Engineer: A glutamate sits on the helical face of our target, a flavin reductase from Micromonospora, with valine and threonine nearby. The binder is a nanobody.

The target sequence is: MSSGPVEHVASRPTWRCRACGTAWPCSPAKLRLLAEYRENLPNLMVYLVTLREEAAEQLAGLGGSEPPTDLHRRFTDWVPARPR

The starting binder is: EVQLVESGGGLVQPGGSLRLSCAASGFTSSRYFMAWFRQAPGKEREGVSGIFSRSGSTYYADSVKGRFTISSDNAKNTVYLQMNSLRPEDTAVYYCARRDLGSGISPSFESGFYWGKGTLVTVSS

How do they meet?

Analyst: That glutamate is the target's Glu53, hydrogen-bonded to binder Ser55 and Ser57. The binder's Phe33, Phe52, Tyr59 and Phe109 cover the target's stretch from Met45 to Thr50, while its framework meets target Asn40, Pro42 and Asn43. Numbering is sequential along each chain, not an antibody scheme. Every structure and outcome here is computed, and none is measured.

Engineer: Does mutating phenylalanine 52 to serine, in CDR2, make a better binder?

Analyst: Yes, it is predicted to, and it becomes the current lead. The ring lay across target Val49, Thr50 and Glu53. Serine instead hydrogen-bonds to Glu53, and binder Arg54 gains a salt bridge there. A small donor seems to suit this carboxylate better than a hydrophobic ring.

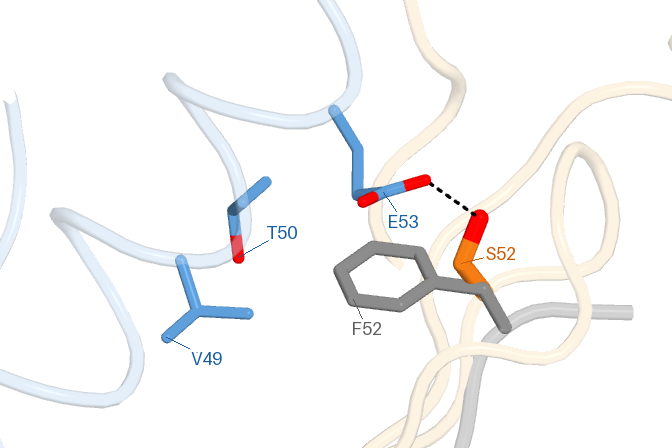
Phenylalanine 52 to serine beside Val49, Thr50 and Glu53, with the old side chain gray, the new one orange and target residues blue. Only one of the repeated predictions is pictured each time, with dashes for its possible hydrogen bonds; the text follows the consensus of the predictions, so the two can differ.

Engineer: Compare serine 55 to glycine plus isoleucine 105 to valine with the current lead. Which binds more tightly?

Analyst: The current lead, by prediction. Glycine has no hydroxyl for target Glu53, and binder Arg54 loses its salt bridge. In CDR3, valine meets target Arg12, which isoleucine only grazed. The lost polar contacts may explain it, though neither mutation appears alone.

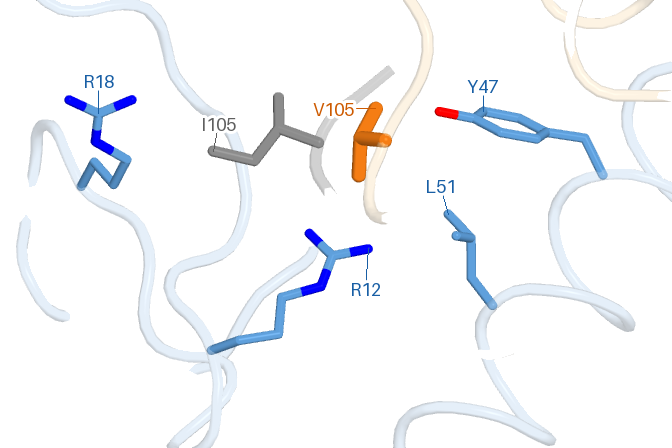
Isoleucine 105 to valine, with target Arg12, Arg18, Tyr47 and Leu51.

Engineer: Could phenylalanine 33 to aspartate with serine 103 to asparagine boost binding?

Analyst: No, predicted binding falls sharply. Phe33, in CDR1, covered target Val49 and Thr50, while Ser103 only brushed target Glu54. The variant has no reliable placement. A charge against that largely nonpolar patch is the likelier cause.

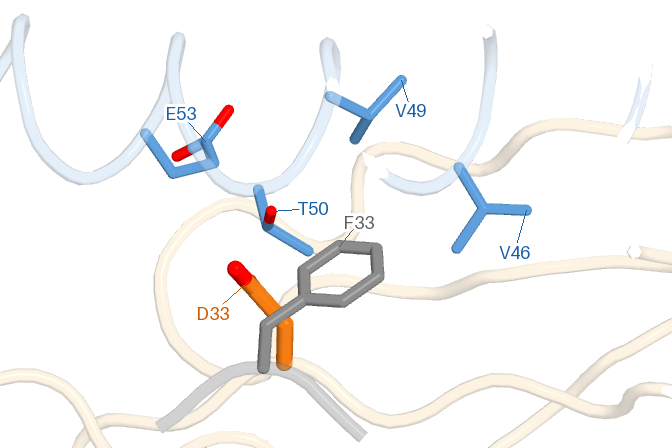
Phenylalanine 33 to aspartate, with target Val46, Val49, Thr50 and Glu53.

Engineer: Estimate the effect of serine 55 to aspartate with serine 57 to lysine.

Analyst: The pair is predicted to impair binding greatly. Ser55's hydrogen bond to target Glu53 gives way to a negative charge near that carboxylate, which probably repels it. Lys57 finds no lasting partner, where serine skimmed target Arg52 and Glu53.

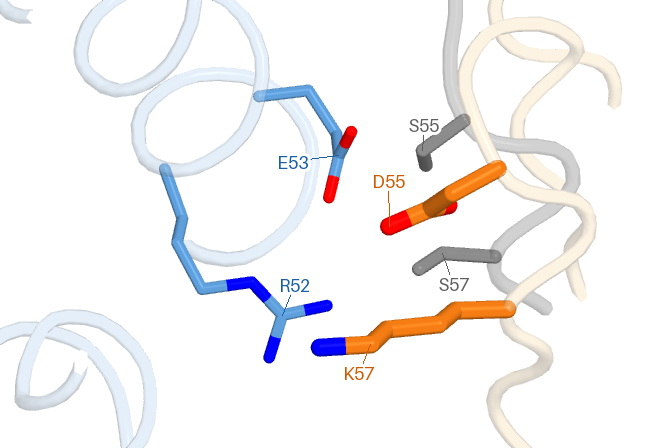
Serine 55 to aspartate and serine 57 to lysine, with target Arg52 and Glu53.

Engineer: Would phenylalanine 33 to tryptophan with leucine 101 to phenylalanine be a step backward?

Analyst: Yes, modelled binding worsens. Tryptophan keeps target Val49 and Thr50, hydrogen-bonds to the latter and reaches Glu53. Phe101 touches target Glu53 and Glu54, as leucine did. Despite further new hydrogen bonds, binder Ser52 loses its own to Glu53, so the extra bulk may disturb that arrangement.

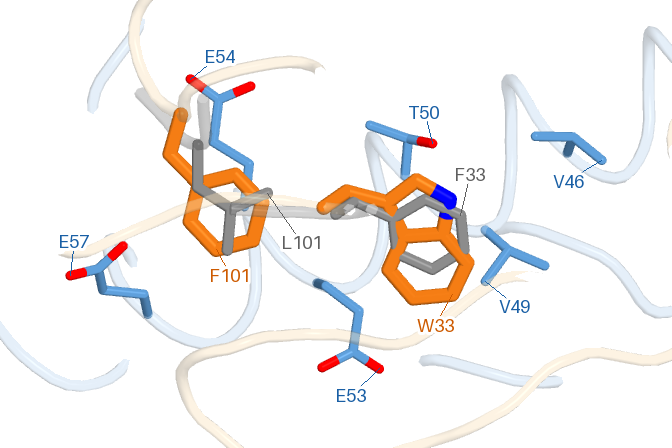
Phenylalanine 33 to tryptophan and leucine 101 to phenylalanine, with target Val49, Thr50, Glu53, Glu54 and neighbors.

Engineer: Should phenylalanine 33 to threonine with phenylalanine 109 to histidine count as a downgrade?

Analyst: Yes, a predicted downgrade. Threonine keeps target Thr50 but loses Val49, and histidine gives up Phe109's contacts with target Val46 and Tyr47. Binder Ala35 and Phe113 now meet Val46, but apparently cannot make up for the reduced hydrophobic cover.

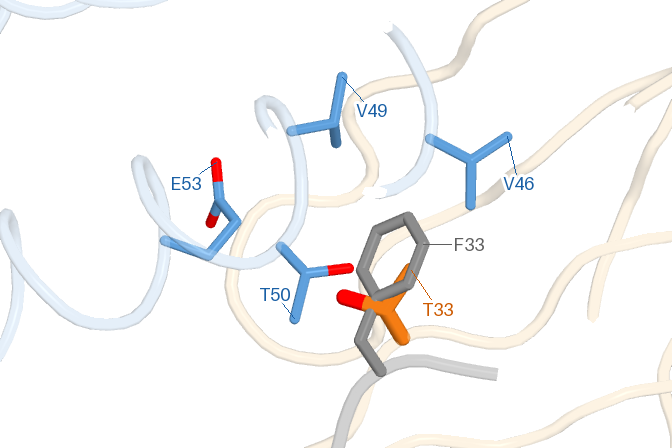
Phenylalanine 33 to threonine, with target Val46, Val49, Thr50 and Glu53.

Engineer: Does serine 52 to phenylalanine with serine 111 to glutamate make a better binder?

Analyst: No, a worse one in the model. The restored ring covers target Val49, Thr50 and Glu53 but cannot supply serine's hydrogen bond. Position 111, in CDR3, stays off the target either way. This fits the first trial's preference for serine.

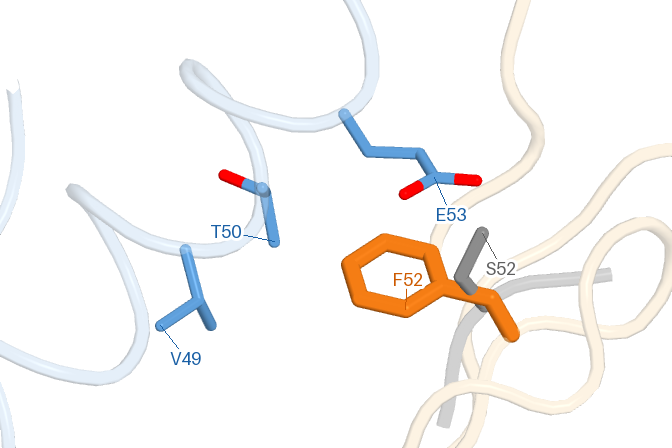
Serine 52 to phenylalanine, with target Val49, Thr50 and Glu53.

Engineer: Which binds more tightly, the current lead or alanine 35 to asparagine?

Analyst: The current lead is predicted to. Alanine hardly reaches target Val46, while asparagine presses against it. That adds contact, but a valine side chain offers the amide no hydrogen bond to repay the water it probably sheds.

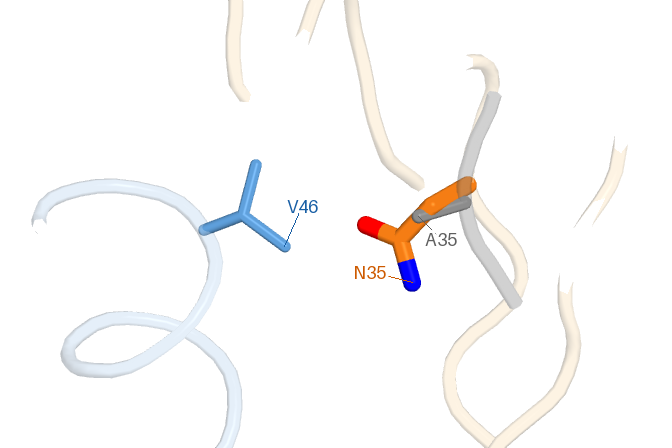
Alanine 35 to asparagine, with target Val46.

Engineer: Could phenylalanine 109 to glycine strengthen binding?

Analyst: No, computed binding stays about level, and the current lead stands. Glycine abandons the ring's contacts with target Val46 and Tyr47, so these seem to contribute little overall. That shifts suspicion toward position 33 in the threonine and histidine trial.

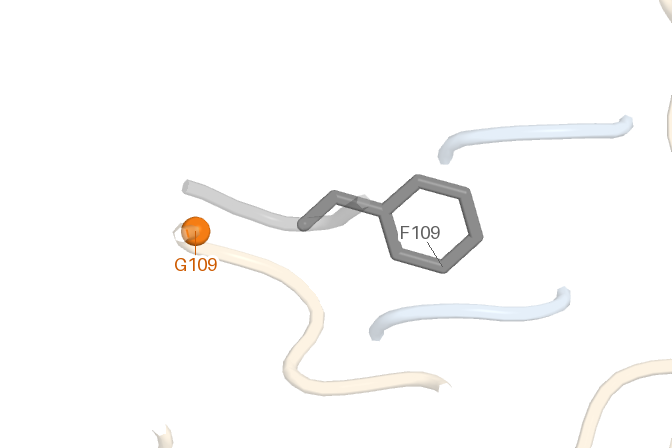
Phenylalanine 109 to glycine, with the old binder laid onto the new pose and no target residue close enough to draw.

Engineer: What is your estimate for tyrosine 59 to methionine with isoleucine 105 to methionine?

Analyst: Predicted binding improves, and both mutations enter the current lead. Met59, in CDR2, touches the same target residues as tyrosine: Met45, Val46 and Val49. Met105 rests against target Arg12, previously only grazed. Flexible nonpolar chains may fit these surfaces more closely, but I cannot divide the credit.

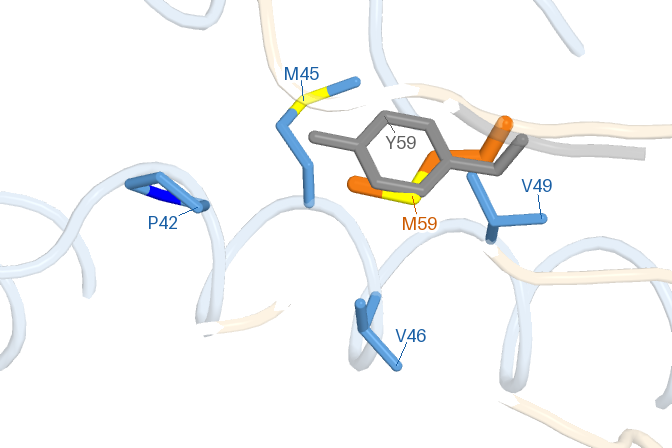
Tyrosine 59 to methionine, with target Pro42, Met45, Val46 and Val49.

Engineer: Would phenylalanine 33 to arginine be a step backward?

Analyst: Yes, a large one by prediction. The ring covering target Val49 and Thr50 is gone, and the variant finds no dependable docking position. Although the target has glutamates nearby, this spot seems to need an uncharged surface.

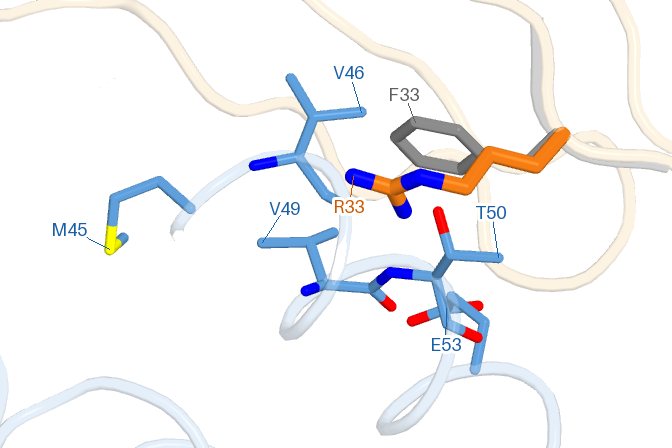
Phenylalanine 33 to arginine, laid onto the earlier design's pose, with target Val46, Val49, Thr50, Glu53 and Met45.

Engineer: Is phenylalanine 33 to leucine with phenylalanine 109 to glycine a downgrade?

Analyst: Yes, a severe predicted downgrade. Phe33 lay against target Val49 and Thr50, and Phe109 against target Asn43, Val46 and Tyr47. Without them, the placement is uncertain. Glycine 109 alone was tolerated in an earlier lead, so I suspect leucine cannot replace the flat ring, though the two losses may compound.

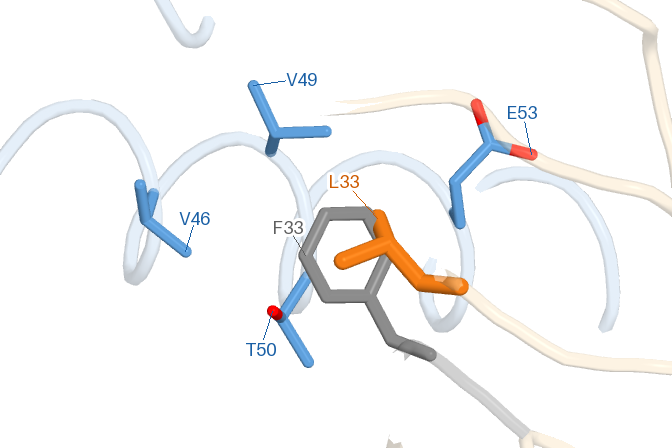
Phenylalanine 33 to leucine, with target Val46, Val49, Thr50 and Glu53.

Engineer: Does serine 52 to lysine make a better binder?

Analyst: No, it is predicted to be far worse. Serine sat against target Glu53 and hydrogen-bonded to it, whereas lysine yields no trustworthy complex. Opposite charge looks attractive, but the long chain may not fit where a short hydroxyl does.

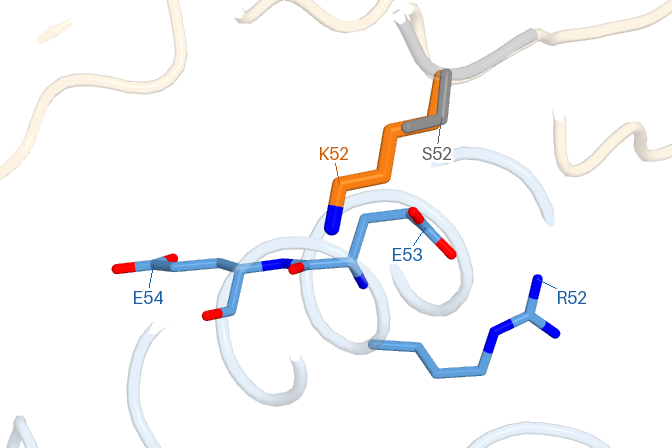
Serine 52 to lysine, laid onto the earlier design's pose, with target Arg52, Glu53 and Glu54.

Engineer: Compare serine 29 to leucine plus serine 111 to glutamate with the current lead. Which binds more tightly?

Analyst: The variant does in the model, so it becomes the current lead. Neither position holds the target before or after. Elsewhere, binder Arg54 replaces Arg31 in a salt bridge to target Glu57, binder Ser57 hydrogen-bonds to target Glu53, and binder Asp62 meets target Ala81. The effect looks indirect, and the contacts do not reveal which mutation causes it.

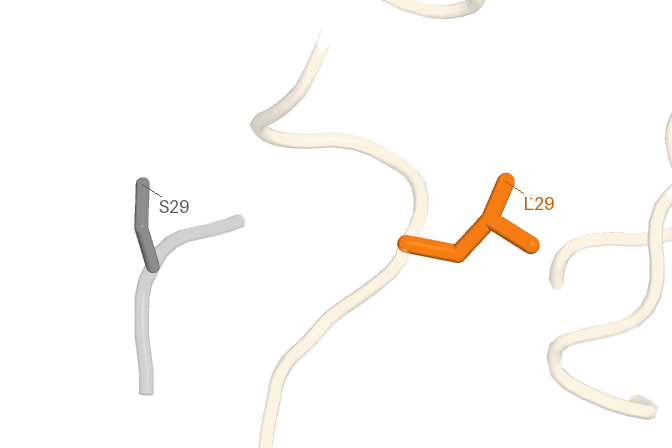
Serine 29 to leucine, with the old binder laid onto the new pose and no target residue near enough to draw.

Engineer: Could phenylalanine 33 to histidine boost binding?

Analyst: No, it is expected to reduce binding steeply. Phenylalanine's fit against target Val49 and Thr50 gives way to no credible placement. Histidine is flat too, but smaller and more polar, so a ring alone seems insufficient.

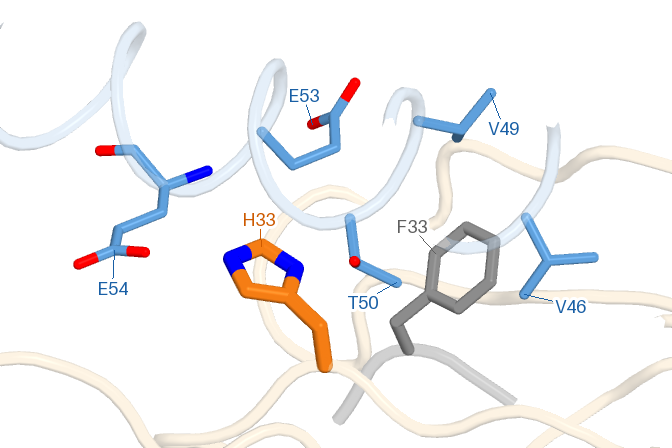
Phenylalanine 33 to histidine, with target Val46, Val49, Thr50, Glu53 and Glu54.

Engineer: Estimate whether serine 57 to alanine improves, impairs or maintains binding.

Analyst: It likely maintains predicted binding, so the current lead stays. Alanine loses the hydrogen bond to target Glu53 and only skims that residue and Arg52. Binder Ser52 and Ser55 also serve that carboxylate, which may make this donor dispensable.

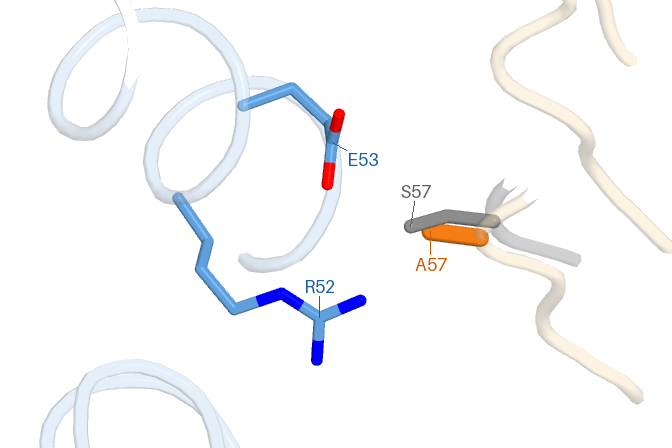
Serine 57 to alanine, with target Arg52 and Glu53.

Engineer: Would arginine 99 to lysine with leucine 101 to serine be a step backward?

Analyst: No, the prediction is more like standing still, and neither is kept. In CDR3, lysine lies against target Thr50 as arginine did, preserving a long, positive side chain. Serine gives up only leucine's faint touch on target Glu54.

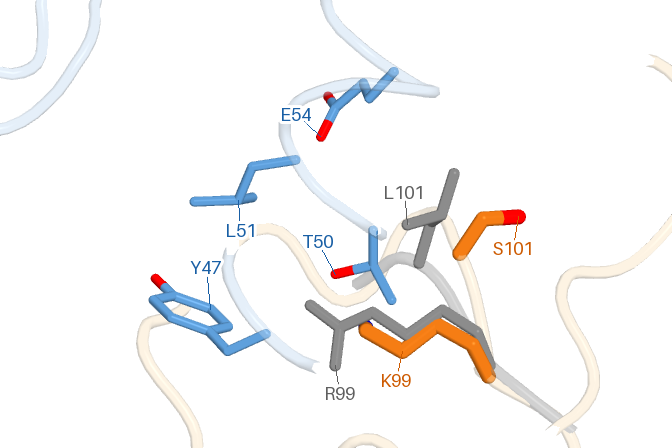
Arginine 99 to lysine and leucine 101 to serine, with target Tyr47, Thr50, Leu51 and Glu54.

Engineer: Should serine 57 to threonine with arginine 99 to asparagine be considered a downgrade?

Analyst: Yes, a large one as computed. Threonine retains the hydrogen bond to target Glu53, and asparagine keeps contact with target Thr50 while adding a hydrogen bond. However, binder Phe33 comes away from Thr50, and binder Ser52 sits less snugly against Glu53. Losing length and charge at 99 may be responsible, or threonine's branch may crowd its neighbors.

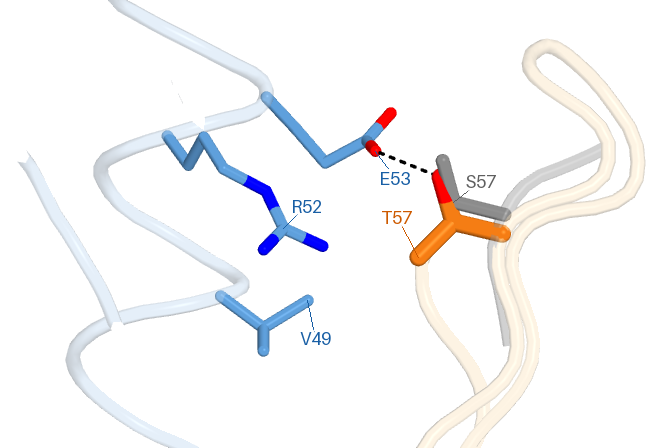
Serine 57 to threonine, with target Val49, Arg52 and Glu53.

Engineer: Which design is best overall?

Analyst: The current lead, carrying Leu29, Ser52, Met59, Met105 and Glu111. Its predicted binding is far better than the starting design's, with moderate confidence in the interface.

Its sequence is: EVQLVESGGGLVQPGGSLRLSCAASGFTLSRYFMAWFRQAPGKEREGVSGISSRSGSTMYADSVKGRFTISSDNAKNTVYLQMNSLRPEDTAVYYCARRDLGSGMSPSFEEGFYWGKGTLVTVSS

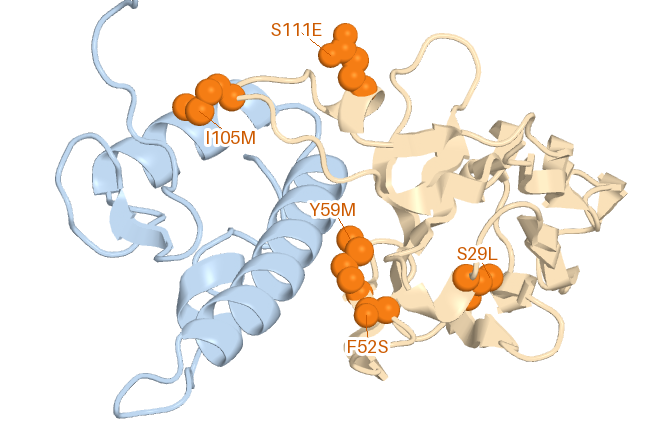
The whole final complex, target pale blue and binder pale orange, with side chains that differ from the start as orange spheres.

Engineer: What does this target want from a binder?

Analyst: The predictions favor hydrophobic cover beside small hydrogen-bond donors. Binder Phe33 belongs over target Val49 and Thr50, since every variant replacing it fares worse. Methionine at binder position 59 suits target Met45, Val46 and Val49, though its gain comes paired with Met105. Target Glu53 appears to want serines at binder positions 52 and 55, with binder Arg54 bridging to target Glu57. A long, positive side chain seems suitable at binder position 99, while Phe109 and the Ser57 hydroxyl each look dispensable alone.

In the binder, the predictions argue against charged or polar residues at 33, asparagine at 35, large side chains at 52, and probably an acid at 55 facing the target's glutamate.